This lesson follows a small designed protein, the binder, on the surface of a DUF2510 domain-containing protein from Actinomycetes; the target chain used may be only one domain of it. Every structure and every outcome here is computed, not measured: a prediction model supplies them, and real binding may differ.

Target sequence: MLAVLLLAVGGGALTWKLNHDAQVAAQVAAAEEAAQREAERLAAEKAAQQQRDNAERASRARSVSEIESSVEQMASKHIDNGMFDGPVIEVTCSPVNGGSTDNLTETTTVFECFVATEDNGDGTMSGYKYHATMNWTTGSFTYGFGAP

Starting binder sequence: MEIDYFKYEGDQITFSVYDDDDDDDDLLDKEITYTIDTKYLQFPFFHRFKGPDGNKYTIELYKDDDGEPRARFV

Structure prediction before any mutation:
């Protein structure tokens, strides 16, 4: 009688301990899985933000081309009016004063635009300076003759 | 398309652009207000923007014979 009761109590305590350890292991595994899911969510958010930023940089590059086209049209009218001799060979606008089209925290970028009108034949070109200022918040810009 | 509420105060030009649509069937008058910082600009200069109709426009900012700032579509 006493030996049977001791075995029953000992077997019950061992069973209870094994179940408890299994529950703790399951809780640890669930916590690890939850932590991994949170890490994956944060990585997905970062990747989505990087995609949005890269799309904005590409959009800004297209806006620079629009500025160059507008400056070219203005320069062509200046040539037609006899202000200087043409033709317009190319227009290149570049940020000045430490500006960048890749720095998305800038709300305004100032450009120096070079309107090339003469190929000197030695790898250099001669031409005229124009200025442009882009407002990235509104998508509008100013431009005119003369350096910024 | 018309320029309205043209104001030049300090270093800023403020103006509005709206579609002066005489068609009474279109009751939606979109008006957009623009501000230009002129602190480092010399007249004349151009301003290119998207109008309330979604099209892009260019205005020339110039000074008239009396030296007053004005704008016109180009």
């Amino acid at each position: 009688m006493l030996a049977v009761l001791l075995l029953a109590v000992g077997g019950g305590a061992l069973t209870w301990k094994l179940n408890h350890d299994a529950q703790v292991a399951a809780q640890v595994a669930a916590a690890e899985e939850a932590a991994q899911r949170e890490a994956e969510r944060l990585a997905a958010e970062k990747a989505a933000q990087q995609q949005r930023d890269n799309a904005e940089r590409a959009s800004r590059a297209r806006s620079v081309s629009e500025i160059e086209s507008s400056v070219e049209q203005m320069a062509s009218k200046h040539i037609d009016n006899g202000m200087f001799d043409g033709p317009v060979i190319e227009v290149t606008c570049s940020p000045v004063n430490g500006g960048s089209t890749d720095n998305l925290t800038e709300t305004t970028t100032v450009f120096e635009c070079f309107v090339a009108t003469e190929d000197n034949g030695d790898g250099t070109m001669s031409g005229y300076k124009y200025h442009a200022t882009m407002n990235w918040t509104t998508g509008s810009f100013t431009y005119g003759f003369g350096a910024p | 398309m018309e320029i309205d509420y043209f104001k030049y105060e300090g270093d800023q030009i403020t103006f509005s652009v709206y579609d002066d649509d005489d068609d009474d069937d279109d009751l939606l008058d979109k008006e957009i207000t623009y501000t230009i910082d002129t602190k480092y600009l010399q007249f004349p200069f151009f301003h290119r923007f998207k109008g309330p109709d979604g099209n892009k426009y260019t205005i020339e900012l110039y000074k008239d014979d009396d030296g007053e700032p004005r704008a016109r579509f180009v």

The starting design is the first reference. It lays strand 5 beside the target strand that contains Phe141, Thr142 and Tyr143. Binder Phe46 and Arg48 make backbone-to-backbone hydrogen bonds with target Tyr143 and Phe141. Among the side chains, binder Phe45 and His47 rest on target Thr142, and His47 also hydrogen-bonds to the backbone of Phe141. Binder Phe46 covers target Met74 and Tyr143, while Arg48 lies against Phe141. On the neighbouring strand 6, binder Thr58 touches Tyr143. Two positive binder residues, Arg48 and Lys56, form salt bridges with target Glu66, which sits in a helix.

## Mutant 1: L41Q + F45W

Problem: Binder Leu41, in a loop, only grazes target His131 and Thr142, while Phe45 on strand 5 rests on Thr142. What happens when Leu41 becomes a polar glutamine and Phe45 a larger aromatic, tryptophan?

Solution: The double swap is predicted to weaken binding, so the reference stays as it is. The model gives no reliable placement for the mutant, and its new contacts cannot be read. One possible reason is that glutamine puts a polar group where a nonpolar one sat, but the pair does not show which swap matters.

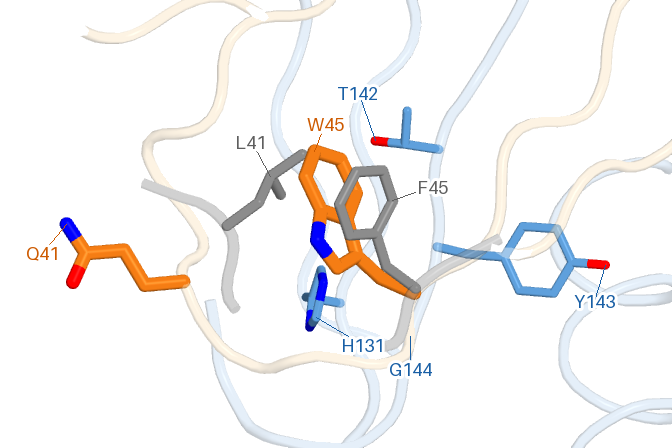
L41Q + F45W near target His131, Thr142, Tyr143 and Gly144, with the old side chains gray, the new ones orange and the target's residues blue. Only one of the repeated predictions is pictured each time, with dashes for its possible hydrogen bonds; some don't hold up in repeat predictions, and the text doesn't count them.

## Mutant 2: F45W + K56I

Problem: Tryptophan is tried again at 45, where Phe45 touches target Thr142. This time it comes with a swap on strand 6, where binder Lys56 lies along target Glu66 and pairs with its charge. Can isoleucine stand in for that lysine?

Solution: This mutant is a poorer predicted binder, and the reference is kept. Its docked position is too uncertain to list contacts. Isoleucine has no charge to offer Glu66, which may contribute, though the tryptophan could equally be responsible.

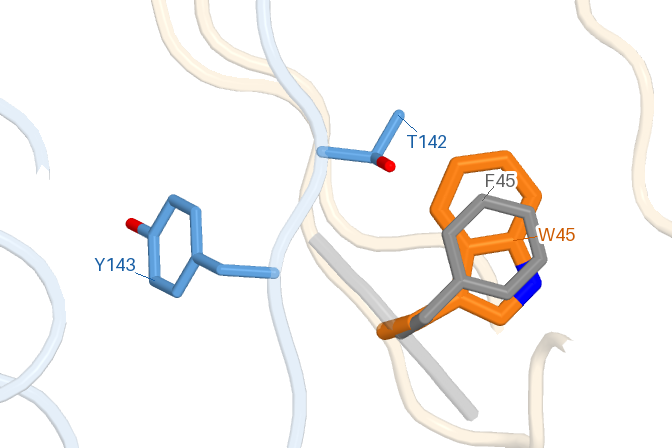
The F45W swap beside target Thr142 and Tyr143.

## Mutant 3: H47I + K56H

Problem: Binder His47 uses its side chain to hydrogen-bond to the backbone of target Phe141, and it also rests on Thr142. Lys56 pairs with Glu66. How does the design fare with isoleucine at 47 and histidine at 56?

Solution: Predicted binding is reduced, and the reference does not change. No dependable pose emerges to show what the new residues do. An isoleucine side chain cannot make the hydrogen bond that His47 makes, a plausible part of the loss, but the two swaps are not separated.

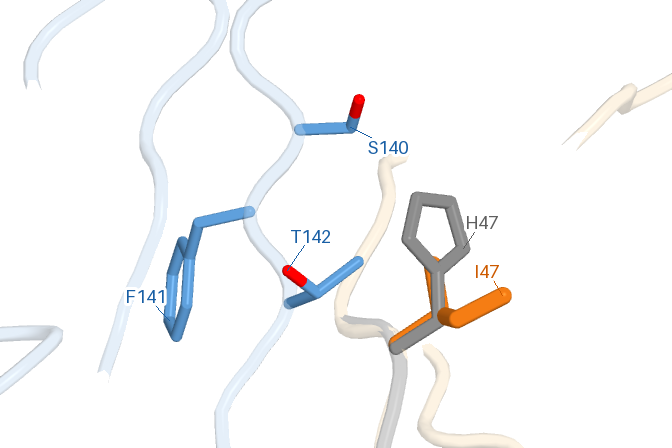
The H47I swap beside target Ser140, Phe141 and Thr142.

## Mutant 4: D25P

Problem: Binder Asp25 belongs to a long acidic loop and has no lasting contact with the target. Does replacing it with rigid proline matter?

Solution: Predicted binding is essentially unchanged, and the reference stays. Pro25 also makes no lasting contact with the target. The likely reason is simply that this position lies outside the interface.

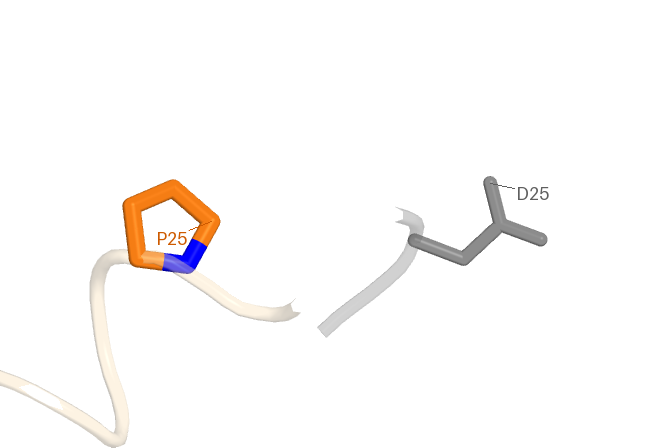
The D25P swap, with the old binder laid onto the new pose and no target residue close enough to be drawn.

## Mutant 5: F45W + R48L

Problem: Binder Arg48 does three things: it pairs with target Glu66, lies against Phe141, and shares a backbone hydrogen bond with Phe141. What follows when it becomes leucine, nonpolar and uncharged, while Phe45, which touches Thr142, becomes tryptophan?

Solution: The mutant is predicted to weaken binding by a large margin, and the reference is retained. The model does not settle on a believable arrangement. Leucine certainly gives up the charge, but the contacts cannot show whether that, the tryptophan or the combination causes the drop.

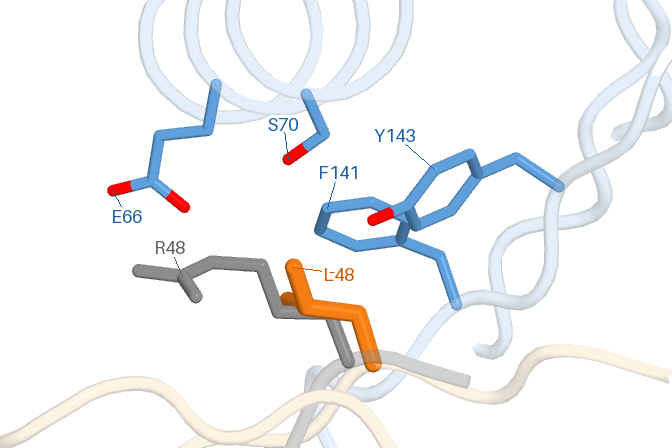
The R48L swap near target Glu66, Ser70, Phe141 and Tyr143.

## Mutant 6: F45M + F49I

Problem: Binder Phe45 rests on target Thr142, and Phe49, further along strand 5, makes only slight contact with Ser140. Can both aromatic rings be exchanged for nonpolar side chains without rings, methionine and isoleucine?

Solution: It is a poorer predicted binder than the reference, which remains in place. The predicted placement is not firm enough to reveal new contacts. Nothing in the available contacts explains the loss or assigns it to one of the swaps.

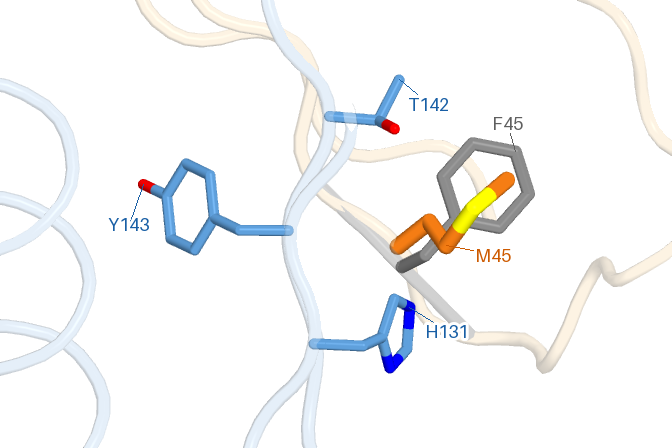
The F45M swap near target His131, Thr142 and Tyr143.

## Mutant 7: F45Y + H47N

Problem: Tyrosine keeps the ring of Phe45 and adds a hydroxyl group; asparagine keeps some of the polarity of His47 in a smaller side chain. The old residues both touch target Thr142, and His47 also hydrogen-bonds to the Phe141 backbone. Is this gentler pair tolerated?

Solution: Predicted binding is reduced, so neither swap is carried forward. The new contacts remain unknown, because the mutant has no trustworthy pose. Asparagine's smaller size may leave it less able to replace histidine, but tyrosine may also contribute.

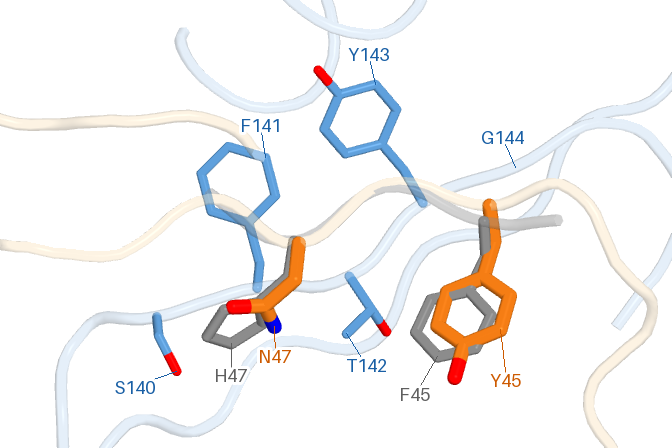
F45Y + H47N near target Ser140, Phe141, Thr142, Tyr143 and Gly144.

## Mutant 8: F45W + H47N

Problem: Asparagine at 47 now meets tryptophan at 45. In the reference, Phe45 and His47 share target Thr142, with His47 also bonded to the Phe141 backbone. How does this combination compare?

Solution: Here the predicted loss is large, and the reference stands. Once more the model cannot place the mutant with confidence. Tryptophan is bulkier than phenylalanine and may fit poorly, but the contacts do not settle how much each swap contributes.

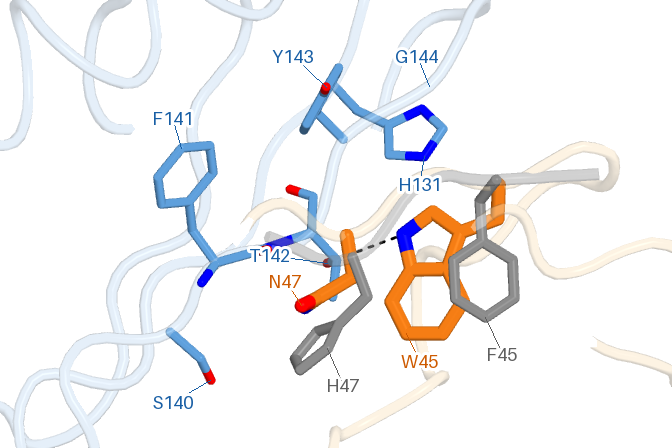
F45W + H47N near target Ser140, Phe141, Thr142, Tyr143, His131 and Gly144.

## Mutant 9: F46L + K56R

Problem: Binder Phe46 covers target Met74 and Tyr143 and shares a backbone hydrogen bond with Tyr143. Lys56 pairs with Glu66. What if each is replaced by a similar residue, leucine for phenylalanine and arginine for lysine?

Solution: Predicted binding is about the same, and the reference is not replaced. Leu46 keeps all the listed contacts of Phe46. Arg56 keeps the salt bridge with Glu66 and adds a side-chain hydrogen bond to the backbone of Gly139. The retained nonpolar character and positive charge probably explain why so little changes.

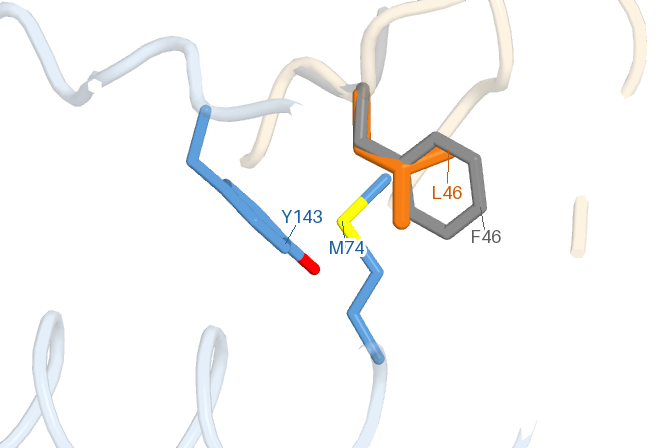
The F46L swap beside target Met74 and Tyr143.

## Mutant 10: T58F

Problem: Binder Thr58, on strand 6, is a small residue touching target Tyr143. Would a large aromatic phenylalanine do better beside that tyrosine?

Solution: The single swap is predicted to weaken binding, and Thr58 stays in the reference. No clear pose shows where the new ring goes. Since this swap is tested alone, the loss belongs to it; phenylalanine may simply be too large for the space.

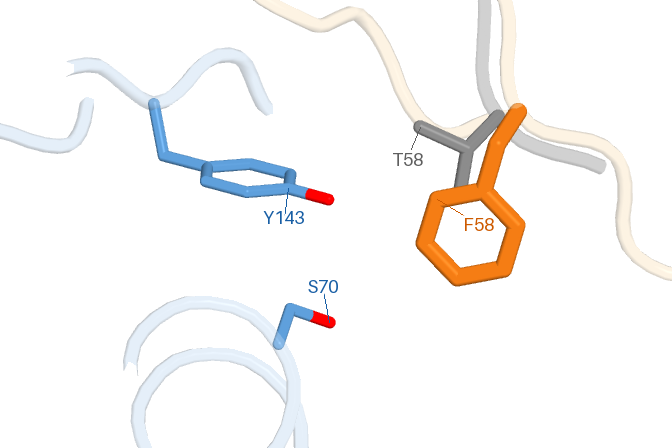
The T58F swap beside target Ser70 and Tyr143.

## Mutant 11: F46H + F49H

Problem: Binder Phe46 covers target Met74 and Tyr143 and holds a backbone hydrogen bond with Tyr143, while Phe49 only brushes Ser140. What happens when both become histidine, a smaller and more polar ring?

Solution: This is a much better predicted binder, and both swaps enter the reference. His46 keeps the earlier contacts and adds a hydrogen bond to Tyr143; His49 still only brushes Ser140. Elsewhere, binder Tyr34 now rests on Ser140, Ile36 on Thr142, and His47 hydrogen-bonds to Ser140. The polar ring at 46 may help, but the gain belongs to the pair.

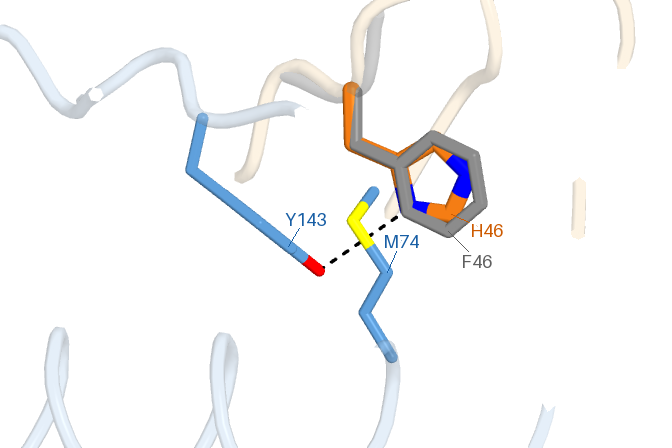
The F46H swap beside target Met74 and Tyr143.

## Mutant 12: Y34L + R48D

Problem: In the updated reference, binder Tyr34 on strand 4 rests on target Ser140. Arg48 still pairs with Glu66, lies against Phe141 and shares a backbone hydrogen bond with it. What do leucine at 34 and negatively charged aspartate at 48 do?

Solution: Predicted binding is greatly reduced, and the reference keeps its histidines, Tyr34 and Arg48. The mutant's contacts cannot be read from so uncertain a model. Aspartate has the same charge as Glu66, so repulsion is a reasonable suspect, though Y34L may add to the loss.

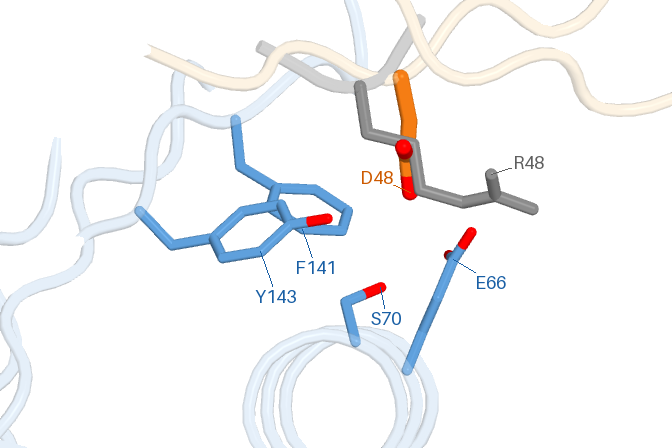
The R48D swap, laid onto the earlier design's pose, near target Glu66, Ser70, Phe141 and Tyr143.

## Mutant 13: Y34R + R48M

Problem: Now Tyr34, resting on target Ser140, becomes a positively charged arginine. Arg48, with its Glu66 salt bridge and its Phe141 contacts, becomes a long, uncharged methionine. Does the interface accept the exchange?

Solution: The mutant is a poorer predicted binder, and the reference is unchanged. Arg34 hydrogen-bonds to Ser140 and rests on Thr138. Met48 keeps both kinds of contact with Phe141 and gains a hydrogen bond from its backbone to Ser140, but the salt bridge is gone. Lys50 gains contact with Gly139 and a backbone hydrogen bond to Ser140, while His47 loses its bond to Ser140. With contacts both gained and lost, the list does not explain the result.

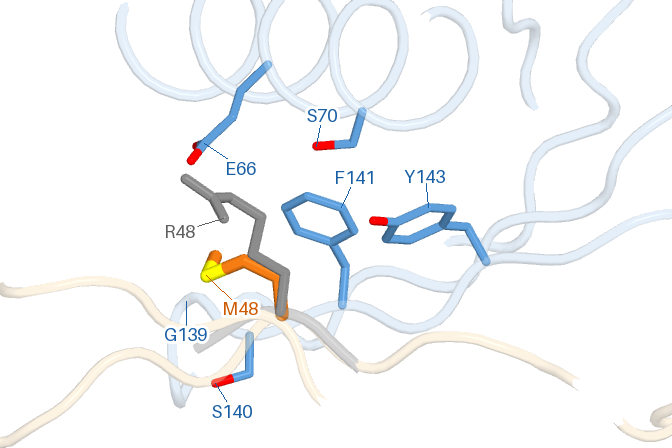
The R48M swap near target Glu66, Ser70, Gly139, Ser140, Phe141 and Tyr143.

## Mutant 14: R48V

Problem: Arg48 is changed alone this time, to valine, a compact nonpolar residue. The old side chain pairs with target Glu66 and lies against Phe141, alongside the backbone hydrogen bond. What does valine do in its place?

Solution: Predicted binding is improved, and R48V joins F46H + F49H in the reference. Val48 gives up the salt bridge but keeps the backbone bond and touches both Phe141 and Tyr143. Binder Leu41 now rests on His131 and Lys50 on Gly139, while His47 loses its hydrogen bond to Ser140. A nonpolar side chain probably suits the two aromatic residues.

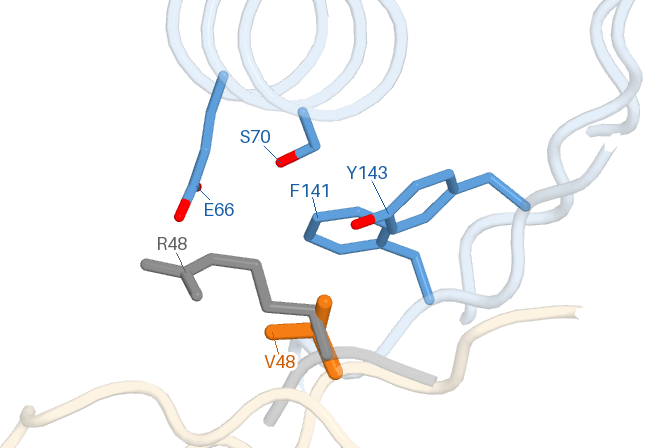
The R48V swap near target Glu66, Ser70, Phe141 and Tyr143.

## Mutant 15: L41I + H46M

Problem: In the current reference, binder Leu41 rests on target His131. His46 touches Met74 and Tyr143, with both a backbone and an additional hydrogen bond to Tyr143. Can isoleucine and methionine take over?

Solution: The pair is predicted to strengthen binding, and both swaps are carried forward. Ile41 keeps the His131 contact. Met46 keeps the backbone bond and its contact with Tyr143, but loses the extra hydrogen bond and the contact with Met74. Methionine's flexible nonpolar chain may suit Tyr143, although the gain cannot be divided between the swaps.

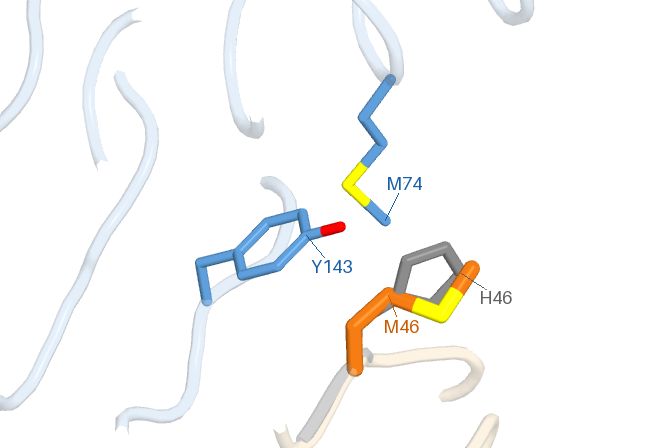
The H46M swap beside target Met74 and Tyr143.

## Mutant 16: I36S

Problem: Binder Ile36, on strand 4, rests on target Thr142. What if this nonpolar side chain becomes serine, small and polar?

Solution: Predicted binding drops sharply, and the reference keeps Ile36. Ser36 has no lasting target contact. Around it, Tyr34 shifts from Ser140 to Thr142, Phe45 also touches Thr142, and Lys50 gains a backbone hydrogen bond to Ser140, while Ile41 loses His131. Serine is probably too small and polar to replace isoleucine, and the new contacts nearby do not make up for it.

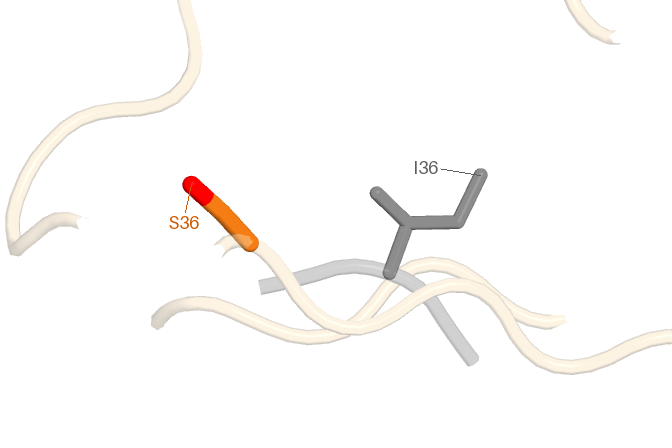
The I36S swap, with the old binder laid onto the new pose and no target residue close enough to be drawn.

## What this target wants

The best design is the reference that comes out of mutant 15. It differs from the start by L41I + F46M + R48V + F49H and is a much better predicted binder.

Final binder sequence: MEIDYFKYEGDQITFSVYDDDDDDDDLLDKEITYTIDTKYIQFPFMHVHKGPDGNKYTIELYKDDDGEPRARFV

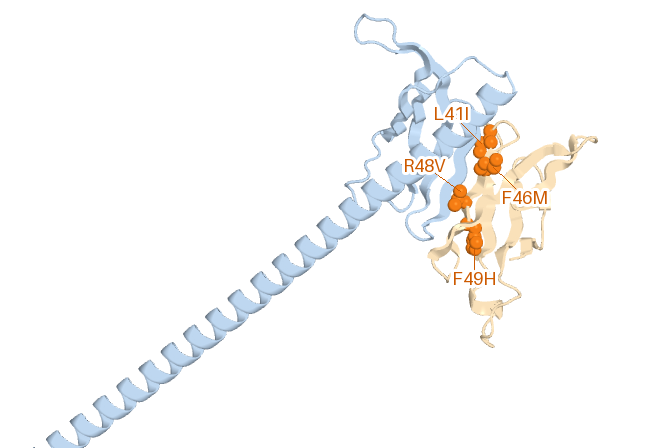
The whole final complex, with the target pale blue, the binder pale orange and the side chains that differ from the start shown as orange spheres.

The predictions favor a binder whose strand 5 runs along target Phe141 to Tyr143, with backbone hydrogen bonds at positions 46 and 48. Position 46 accepts several side chains that reach Tyr143; methionine belongs to the best design, so histidine's extra hydrogen bond is not essential. At 48, compact valine is the clearest gain, since it is tested alone. Leucine and methionine there appear only in losing pairs, so being nonpolar may not be enough. Aspartate near Glu66 is best avoided, though it too is tested only in a pair.

Position 56 favors a positive charge facing Glu66: lysine works, and arginine holds its ground alongside F46L. Position 36 needs a nonpolar side chain such as isoleucine, and 58 favors small threonine over phenylalanine; both lessons come from single swaps. A nonpolar residue at 41 can rest on His131.

Other advice is more tentative. Keeping Phe45, His47 and Tyr34 looks sensible, because every replacement tried there sits in a losing pair, but none is tested alone. His49 arrives in a winning pair and makes little contact, so its own value is unclear. Position 25 lies away from the interface, and changing it is predicted to matter little.